# Fitting a helical minibinder to lipoprotein LpqN

A tyrosine stands on a loop of LpqN, a lipoprotein from Nocardia, with a helix to one side and strands running beneath. A 66-residue minibinder lays its third helix across this site. Every structure and outcome described here comes from computational prediction, and none from measurement.

Target sequence: MFTSEPGVGGFTLQVPRLPGWTQGQLEGASSPGFVLHRFEAPTADAEMGTATVTVNAYSPIENADAALSTLRTLRATGPGWQESRNEPIEVCGHRGLRVTGIEVTTGLGRQLDFLEFPYESGGSVYPIQVGSQLRVADAARYEADLRTIFDGVRVGP

Starting binder sequence: MDELLRILEEALEEAEREGVPKEFTDTGRKLIKAFKGANDAFKLDIYRIALAHFLFAILSARRRRQ

Modelled complex:
Amino acid sequence: MFTSEPGVGGFTLQVPRLPGWTQGQLEGASSPGFVLHRFEAPTADAEMGTATVTVNAYSPIENADAALSTLRTLRATGPGWQESRNEPIEVCGHRGLRVTGIEVTTGLGRQLDFLEFPYESGGSVYPIQVGSQLRVADAARYEADLRTIFDGVRVGP
Amino acid sequence: MDELLRILEEALEEAEREGVPKEFTDTGRKLIKAFKGANDAFKLDIYRIALAHFLFAILSARRRRQ
């Protein structure tokens, strides 16, 4: 399990770490947000990059609806974005969305998956986003890994 | 794309009206330019994440000033 350090919000995120997945090169990058981590799947294709998972907790805002609306805008920025899955979910009792979609980058289809939820604590709302990306051709290869990762996300004090 | 850019531009304009240092808003504009110029999946992912953190930082800072 990857576990975030408690920040100003007093909560931690836990995300499964699977064998062969390594912490990516964005580790330790300075950010105005609370949490930014990137994990890379075991891969054979250096030219196209590998499947990745990012774990983000963003700076707090005023309400859950604004958090979810802003996250929706952010996830829909790639060329040809089309969602095939968008359903309500709960993460440790916190309501959010499970999203799957496809975008086209340089003529290549990529599948993106998201788990998005607002975490309310101390009068603040912390937008949480666990996202993955992979080439559409690799979707079956990583399906079980991604299911394990997204199903295992936990949040709490 | 066009909705995100509109939201970012509005947030930057509001931040400037509220007196946020130019260095911070210049950084935001550089990120927007980098994102618009992203020509591969790696750059698109990196710049999108950076823009997300930047946008929420602006929105969070505006909330705290109230």
């Amino acid at each position: 399990m990857f576990t975030s350090e408690p920040g100003v919000g007093g909560f931690t995120l836990q995300v499964p770490r699977l064998p062969g997945w390594t912490q990516g090169q964005l580790e330790g990058a300075s950010s105005p947000g609370f949490v930014l981590h990137r994990f890379e799947a075991p891969t054979a294709d250096a030219e196209m990059g590998t499947a990745t998972v990012t774990v983000n907790a963003y700076s707090p805002i005023e309400n859950a609806d604004a958090a979810l609306s802003t996250l929706r805008t952010l996830r829909a920025t790639g060329p040809g974005w089309q969602e095939s899955r968008n359903e309500p979910i709960e993460v440790c009792g916190h309501r959010g969305l499970r999203v799957t979609g496809i975008e086209v980058t340089t003529g290549l289809g990529r599948q993106l998956d998201f788990l998005e939820f607002p975490y309310e604590s101390g009068g603040s709302v912390y937008p949480i986003q666990v996202g993955s990306q992979l080439r559409v051709a690799d979707a079956a290869r990583y399906e079980a890994d991604l299911r394990t990762i997204f199903d295992g996300v936990r949040v709490g004090p | 794309m066009d909705e995100l850019l509109r939201i970012l531009e509005e947030a930057l304009e509001e931040a400037e009206r509220e007196g946020v240092p130019k260095e911070f808003t210049d950084t935001g504009r550089k990120l927007i330019k980098a994102f618009k110029g992203a020509n591969d999946a790696f750059k698109l992912d990196i710049y999108r994440i950076a823009l997300a953190h930047f946008l929420f930082a602006i929105l969070s800072a505006r909330r705290r000033r109230q």

That tyrosine is the target's Y58. All mutations are in the binder, and each variant is built on and compared with the baseline, the best design so far.

## The far end of helix 3, around target Y58

Problem: What happens when helix 3 takes L44E, F56L and S60Y together?

Solution: Predicted affinity decreases. Binder F56 lies among target Y58, I61, T70, L71, L74 and P127, whereas the smaller leucine reaches only Y58 and T70. Tyrosine at 60 loses serine's hydrogen bond to the backbone of target P60. The new E44 forms a salt bridge with target R110 but sits near the like-charged E103. The binder shifts, and no single mutation can be blamed.

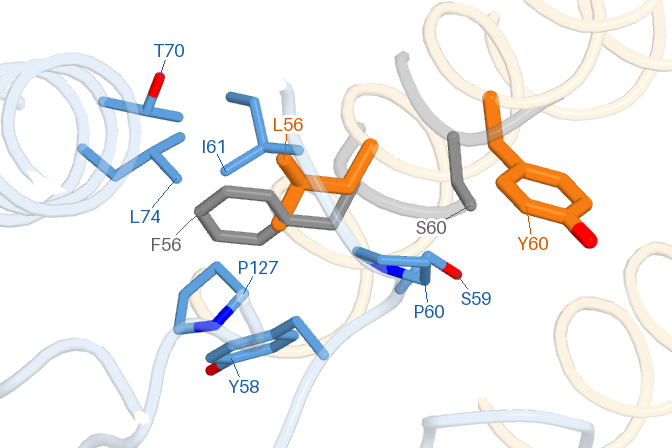
F56L and S60Y near target Y58, P60, I61 and T70, with old side chains gray, new ones orange and target residues blue. In every panel, a dashed line is a polar contact in that particular model; only those that persist from model to model count as bonds in the text.

Problem: How does R63Q, near the end of helix 3, compare?

Solution: Predicted affinity is about the same. Glutamine rests against target I61 and E62 as arginine does, and trades a hydrogen bond to target S124 for one to the E62 backbone. The positive charge seems dispensable, and the baseline stays.

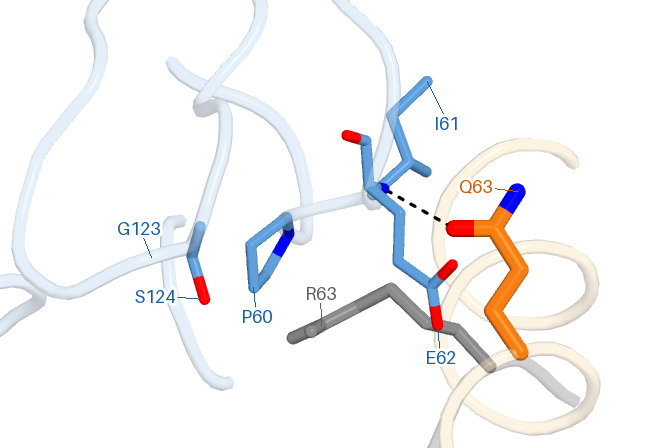
R63Q beside target I61, E62 and S124.

Problem: What do the neighboring mutations L55Y and F56E do?

Solution: The modelled interaction gets much weaker. Glutamate leaves the hydrophobic pocket that F56 occupies and hydrogen bonds to target S59, plausibly because burying a charge is costly. Position 55 moves from target T70 to L74 as the binder shifts. The emptied pocket is the likelier cause, though the mutations are not separated.

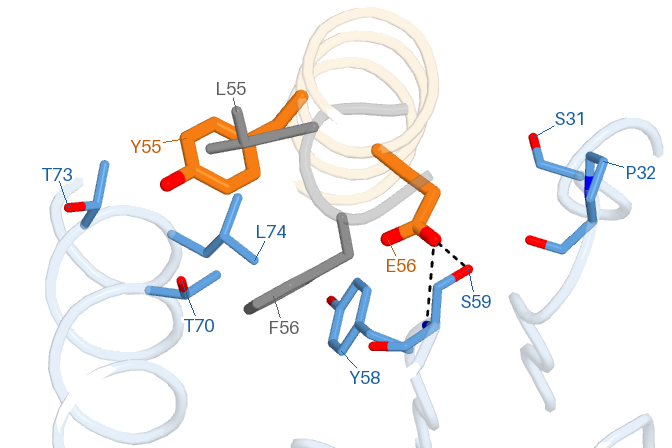
F56E and L55Y with target Y58, S59, T70 and L74.

Problem: What follows from A57S with S60T?

Solution: Predicted affinity is lower. Serine at 57 exchanges alanine's contact with target P32 for a hydrogen bond to target S59. Threonine at 60 keeps the bond to the target's P60 backbone, but binder R63 loses its bond to target S124. Both new residues also favor helices less than those they replace, which may contribute.

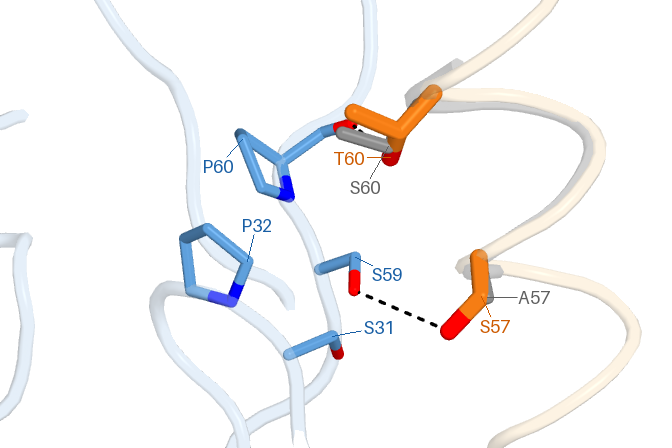
S60T and A57S with target P32, S59 and P60.

Problem: How does the binder respond to A52V with F56Y?

Solution: Predicted affinity falls sharply. Binder A52 and F56 both touch target Y58 and L74 in the baseline, but the variant cannot be placed reliably, so its contacts offer no explanation. A branched side chain and an added hydroxyl may together crowd this hydrophobic patch.

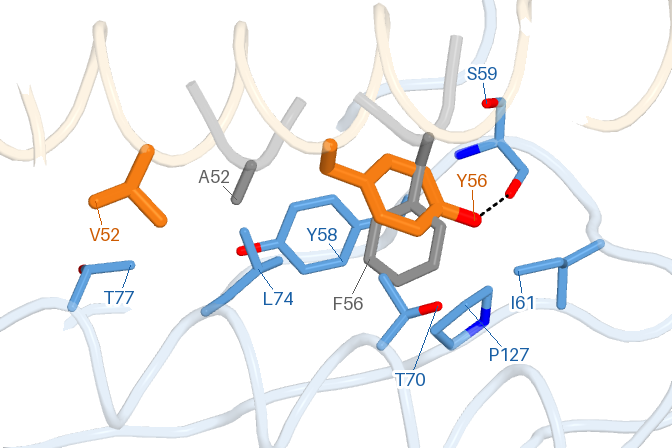
F56Y and A52V near target Y58, I61, T70 and L74.

## The middle of helix 3 and neighboring helix 2

Problem: What comes of Y47F, which removes a hydroxyl from helix 3?

Solution: Predicted affinity increases, and Y47F enters the baseline. Neither ring has a lasting contact with the target, so the effect is presumably indirect. The binder resettles: its L4 leaves the target helix, while E23 and T27 on helix 2 meet target P32 and F34. Binder R48 gains a hydrogen bond to the backbone of target L74.

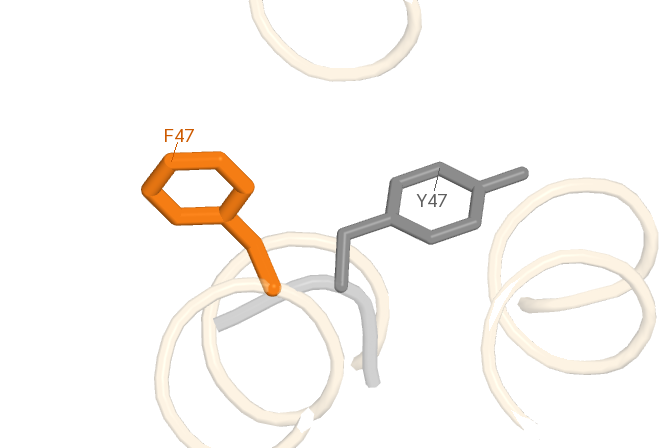
Y47F, with no target residue close enough to be drawn.

Problem: What is the effect of L51N, which faces the target helix?

Solution: The modelled interaction is essentially unchanged, so the baseline stands. Asparagine touches target L74 just as leucine does, suggesting that this spot tolerates polarity. Binder D45 switches its salt bridge from target R110 to R38, and binder R48 loses its hydrogen bonds to the target helix.

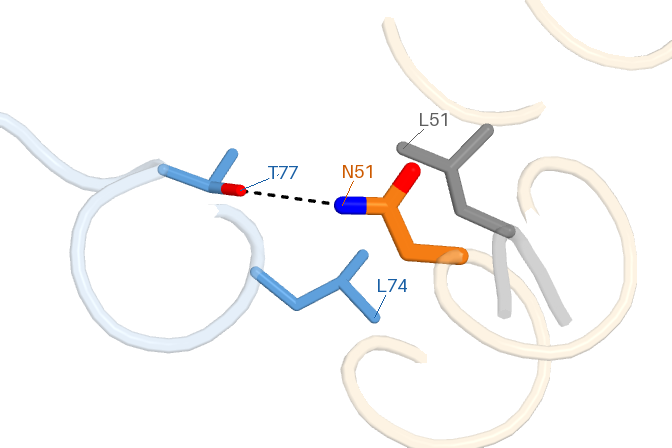
L51N beside target L74 and T77.

Problem: How do A52I, F56Y and A57N fare as a set?

Solution: The modelled interaction gets weaker. Isoleucine at 52 adds contact with target L74, and position 57 still only grazes target S59. Tyrosine at 56 hydrogen bonds to the S59 backbone but loses phenylalanine's contacts with target I61, A67 and L71. Its hydroxyl may draw the ring away from the pocket's hydrophobic lining, although the other mutations could share the cost.

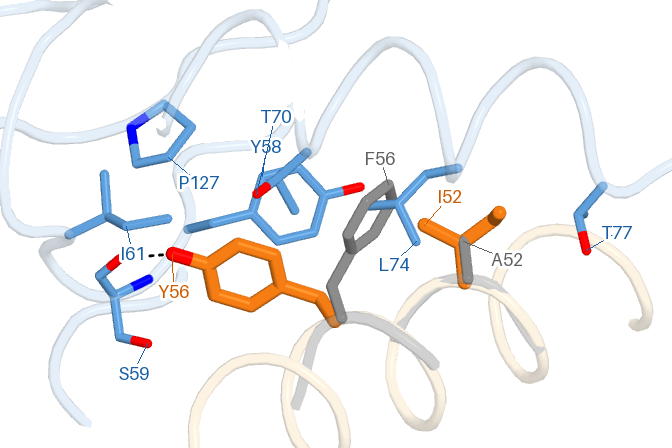
F56Y and A52I near target Y58, S59, I61 and L74, with the old binder laid onto the new pose.

Problem: What results from F24D in helix 2 with F42L in helix 3?

Solution: Predicted affinity is higher, and both mutations are carried forward. Binder F24 lies against target S31 and P32, while aspartate hydrogen bonds to S31, a reasonable match for a serine-rich loop. Position 42 merely brushes target R38 before and after. Binder R48 also leaves target L74, T77 and E103 to rest on target F114 and hydrogen bond to Q129. The credit cannot be divided between the mutations.

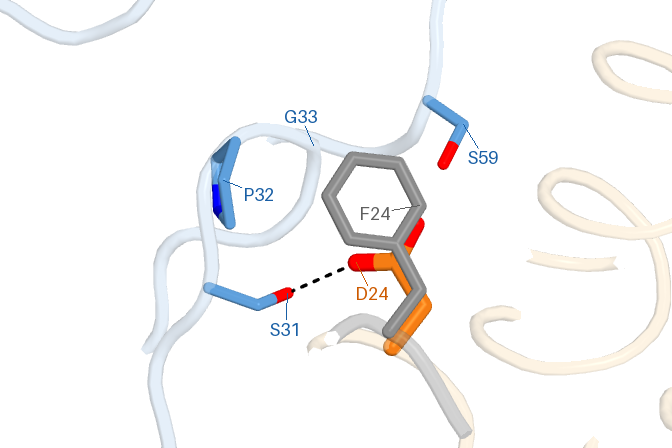
F24D beside target S31 and P32.

Problem: What changes with T27S and A52Y?

Solution: Predicted affinity holds about level, and neither mutation is kept. Alanine at 52 touches only target Y58, while tyrosine also reaches L71, L74 and Q129 and hydrogen bonds to the R75 backbone. Serine at 27 gives up threonine's packing against target A29, S31 and F34 for a bond to the A29 backbone. Gain and loss may cancel, or both may be minor.

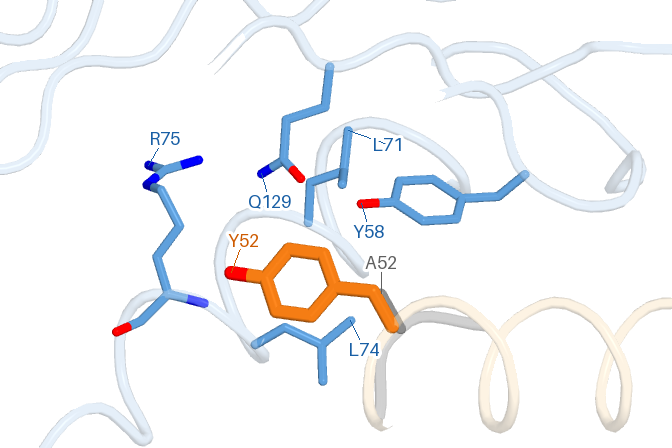
A52Y among target Y58, L71, L74, R75 and Q129.

## Helix 3 along the target's strands and pocket

Problem: How does I49T combine with A52I?

Solution: Predicted affinity decreases. Binder I49 covers target F34, L36 and T54, and the smaller, more polar threonine loses T54. Isoleucine at 52 adds target L71 and L74, but binder R48 leaves target F114 and Q129. Thinner packing over the strands is a plausible cause, though A52I may also contribute.

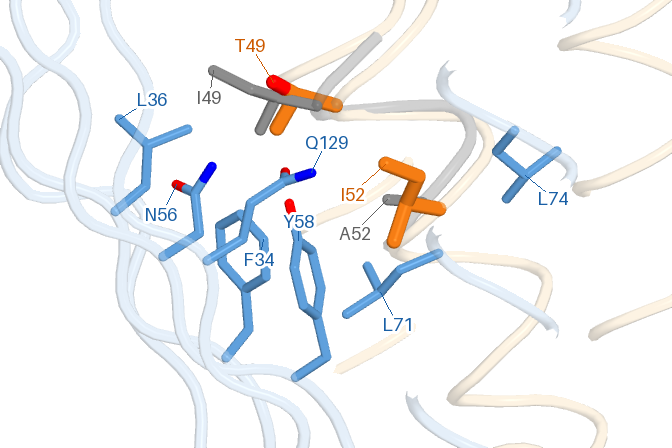
I49T and A52I with target F34, L36, Y58, L71 and L74.

Problem: What does F56L do on its own?

Solution: The modelled interaction is weaker. Leucine keeps target Y58, T70 and P127 but falls short of I61 and L71, and binder R63 also loses touch with I61. Since leucine is hydrophobic too, the pocket appears to need the size and flat shape of the phenyl ring.

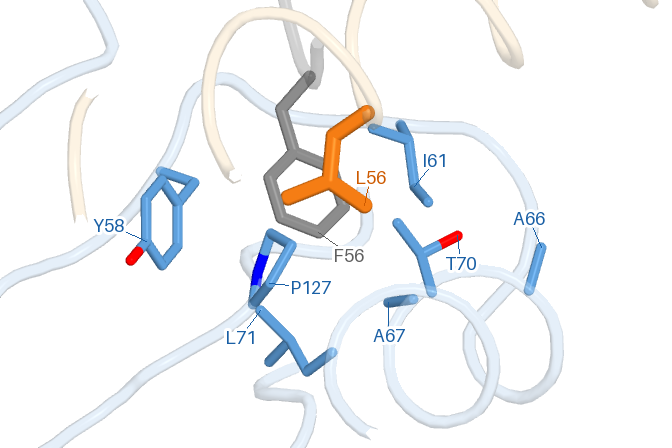
F56L among target Y58, I61, T70, L71 and P127.

Problem: What happens with F56S, S60D and R63L?

Solution: Predicted affinity is far lower. The binder adopts a different pose, with position 56 against target F34 and Y58, position 60 against target S31, and position 63 against target P60. The pocket loses its ring, and the hydrogen bonds to target P60, G123 and S124 disappear. This end of the helix seems to have lost its anchors together.

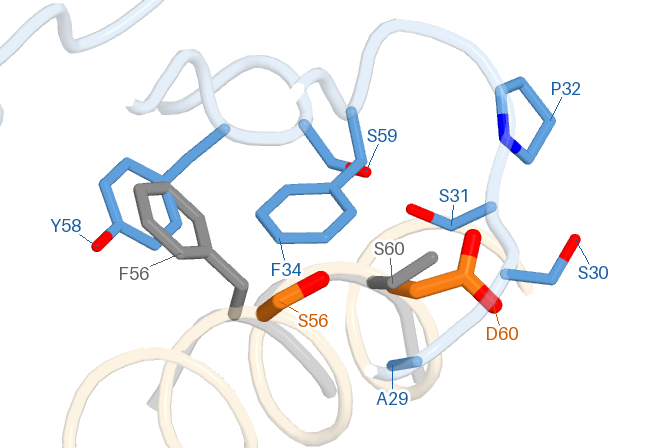
F56S and S60D near target S31, F34 and Y58, with the old binder laid onto the new pose.

Problem: How does A52Q compare with the baseline?

Solution: Predicted affinity barely moves, and alanine stays. Glutamine keeps the contact with target Y58, hydrogen bonds to Y58 and Q129, and reaches target L71 and L74. There is evidently room here, but the new bonds may only repay the cost of stripping water from the amide.

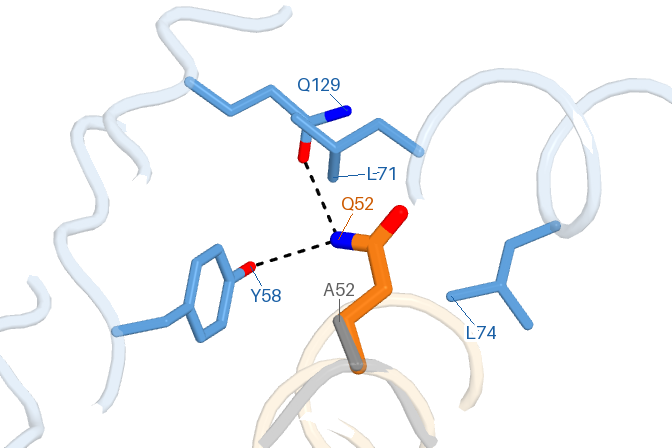
A52Q among target Y58, L71, L74 and Q129.

Problem: What is the result of I49E?

Solution: Predicted affinity goes down. Glutamate forms a salt bridge with target R38 but abandons isoleucine's packing on target F34, L36 and T54. Binder I46 and R48 also lose target L26 and F114, respectively. Together with the I49T variant, this suggests that the surface prefers hydrophobic cover.

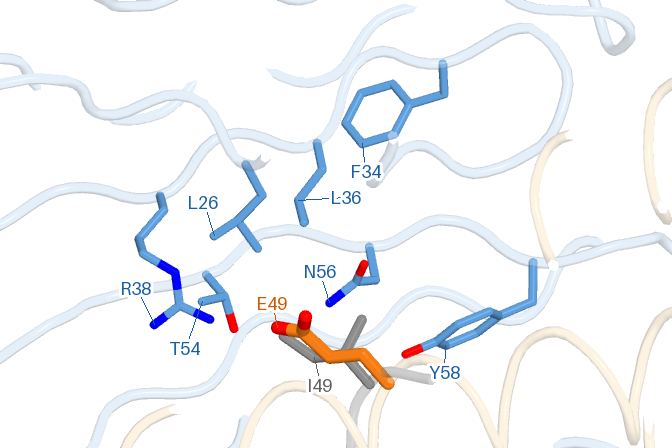
I49E near target F34, L36, R38 and T54.

Problem: What does F56K do?

Solution: The modelled interaction gets far weaker. Lysine touches only target S59, leaving the pocket around target Y58, I61 and L71. The binder shifts, and helix 2 loses its contacts with target S31, P32 and F34. A positive charge seems no more welcome here than a negative one.

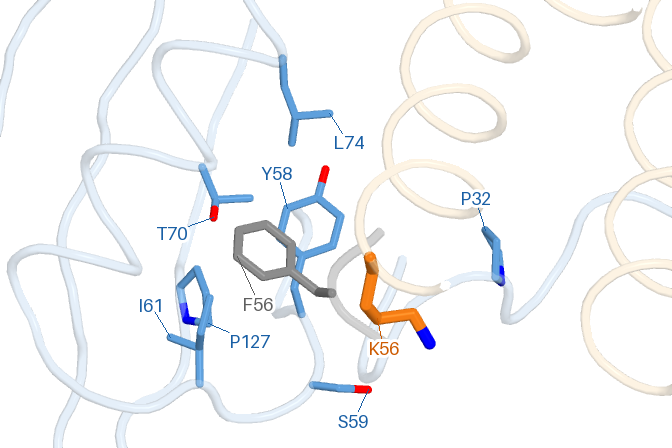
F56K near target Y58, S59, I61 and P127.

Problem: How do F56S and S60T fare together?

Solution: Predicted affinity decreases steeply. Both new residues only skim target S59, so the pocket packing and the bond to the target's P60 backbone are gone. The binder shifts, and helix 2 parts from target S31 and P32. The earlier S60T variant retains that backbone bond, which points to the missing ring as the main cause.

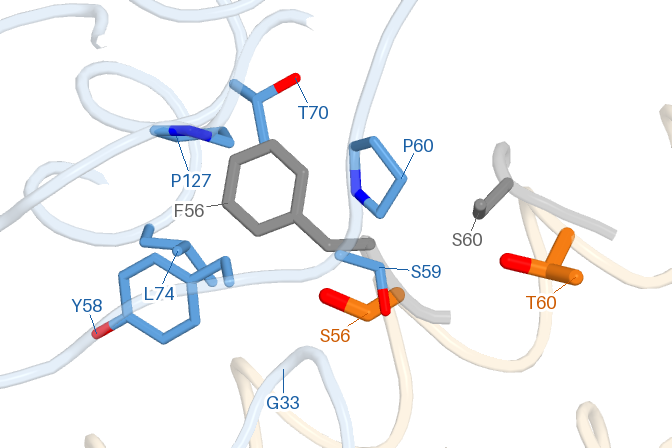
F56S and S60T near target Y58, S59, P60 and P127.

## The edges of the interface and helix 1

Problem: What comes of E23H in helix 2, A38G in the loop after it, and L55Y in helix 3?

Solution: The modelled interaction gets stronger, and all three mutations join the baseline. Histidine at 23 rests on target P32 as glutamate does, position 38 makes no lasting contact, and position 55 keeps target L74 while losing T70. These contacts do not explain the gain. Nearby, binder A41 gains target G49 and a backbone hydrogen bond to Q133, while binder D45 moves from target R110 to R38. Glycine may let the start of helix 3 settle differently, but no mutation is isolated.

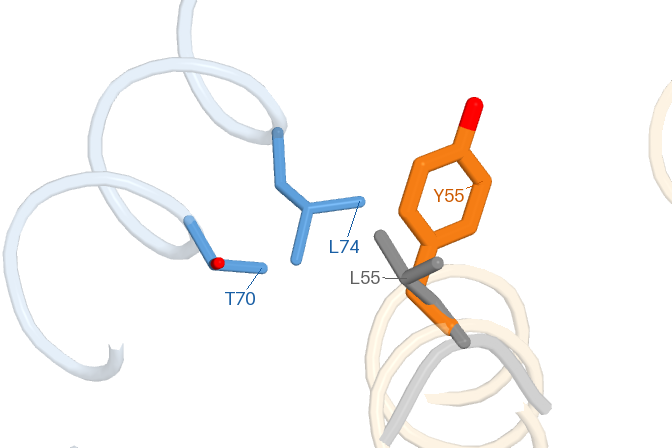
L55Y beside target T70 and L74.

Problem: What does the charge reversal E13K in helix 1 do?

Solution: Predicted affinity stays about where it is, so the mutation is not kept. Neither side chain holds a contact with the target, which probably leaves the charge little to act on.

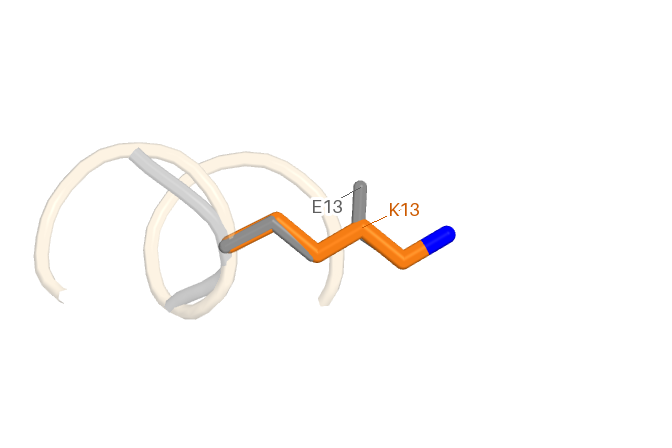
E13K, with no target residue close enough to be drawn.

## What LpqN asks of a binder

The best design overall carries E23H, F24D, A38G, F42L, Y47F and L55Y. Its predicted affinity is far higher than that of the starting binder, and its interface is modelled with confidence.

Final binder sequence: MDELLRILEEALEEAEREGVPKHDTDTGRKLIKAFKGGNDALKLDIFRIALAHFYFAILSARRRRQ

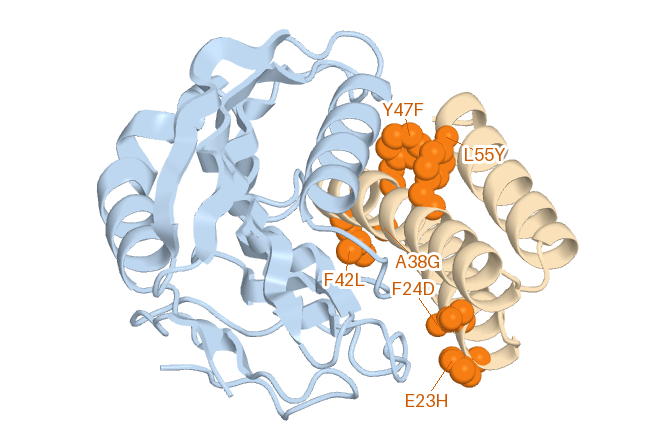
The final complex, with the target pale blue, the binder pale orange and side chains that differ from the start as orange spheres.

Above all, the predictions favor phenylalanine at binder position 56, in the pocket formed by target Y58, I61, A67, T70, L71 and P127. Every variant that replaces it has lower predicted affinity, especially those with serine or a charge. They also favor a hydrophobic isoleucine at 49, covering target F34, L36 and T54.

Polar contacts surround these anchors in the final model. Binder D45 pairs with target R38, binder R48 lies on target F114 and bonds to Q129, and binder S60 bonds to the backbone of target P60. On helix 2, D24 bonds to target S31, while T27 and L31 cover target F34. Their individual contributions remain untested.

Positions 13, 51 and 63 tolerate the substitutions tried. Position 52 accepts alanine, glutamine and apparently tyrosine, while valine and isoleucine appear there only in variants predicted to be weaker, always alongside other mutations. The predictions argue against shrinking either anchor or trading its packing for a hydrogen bond or salt bridge.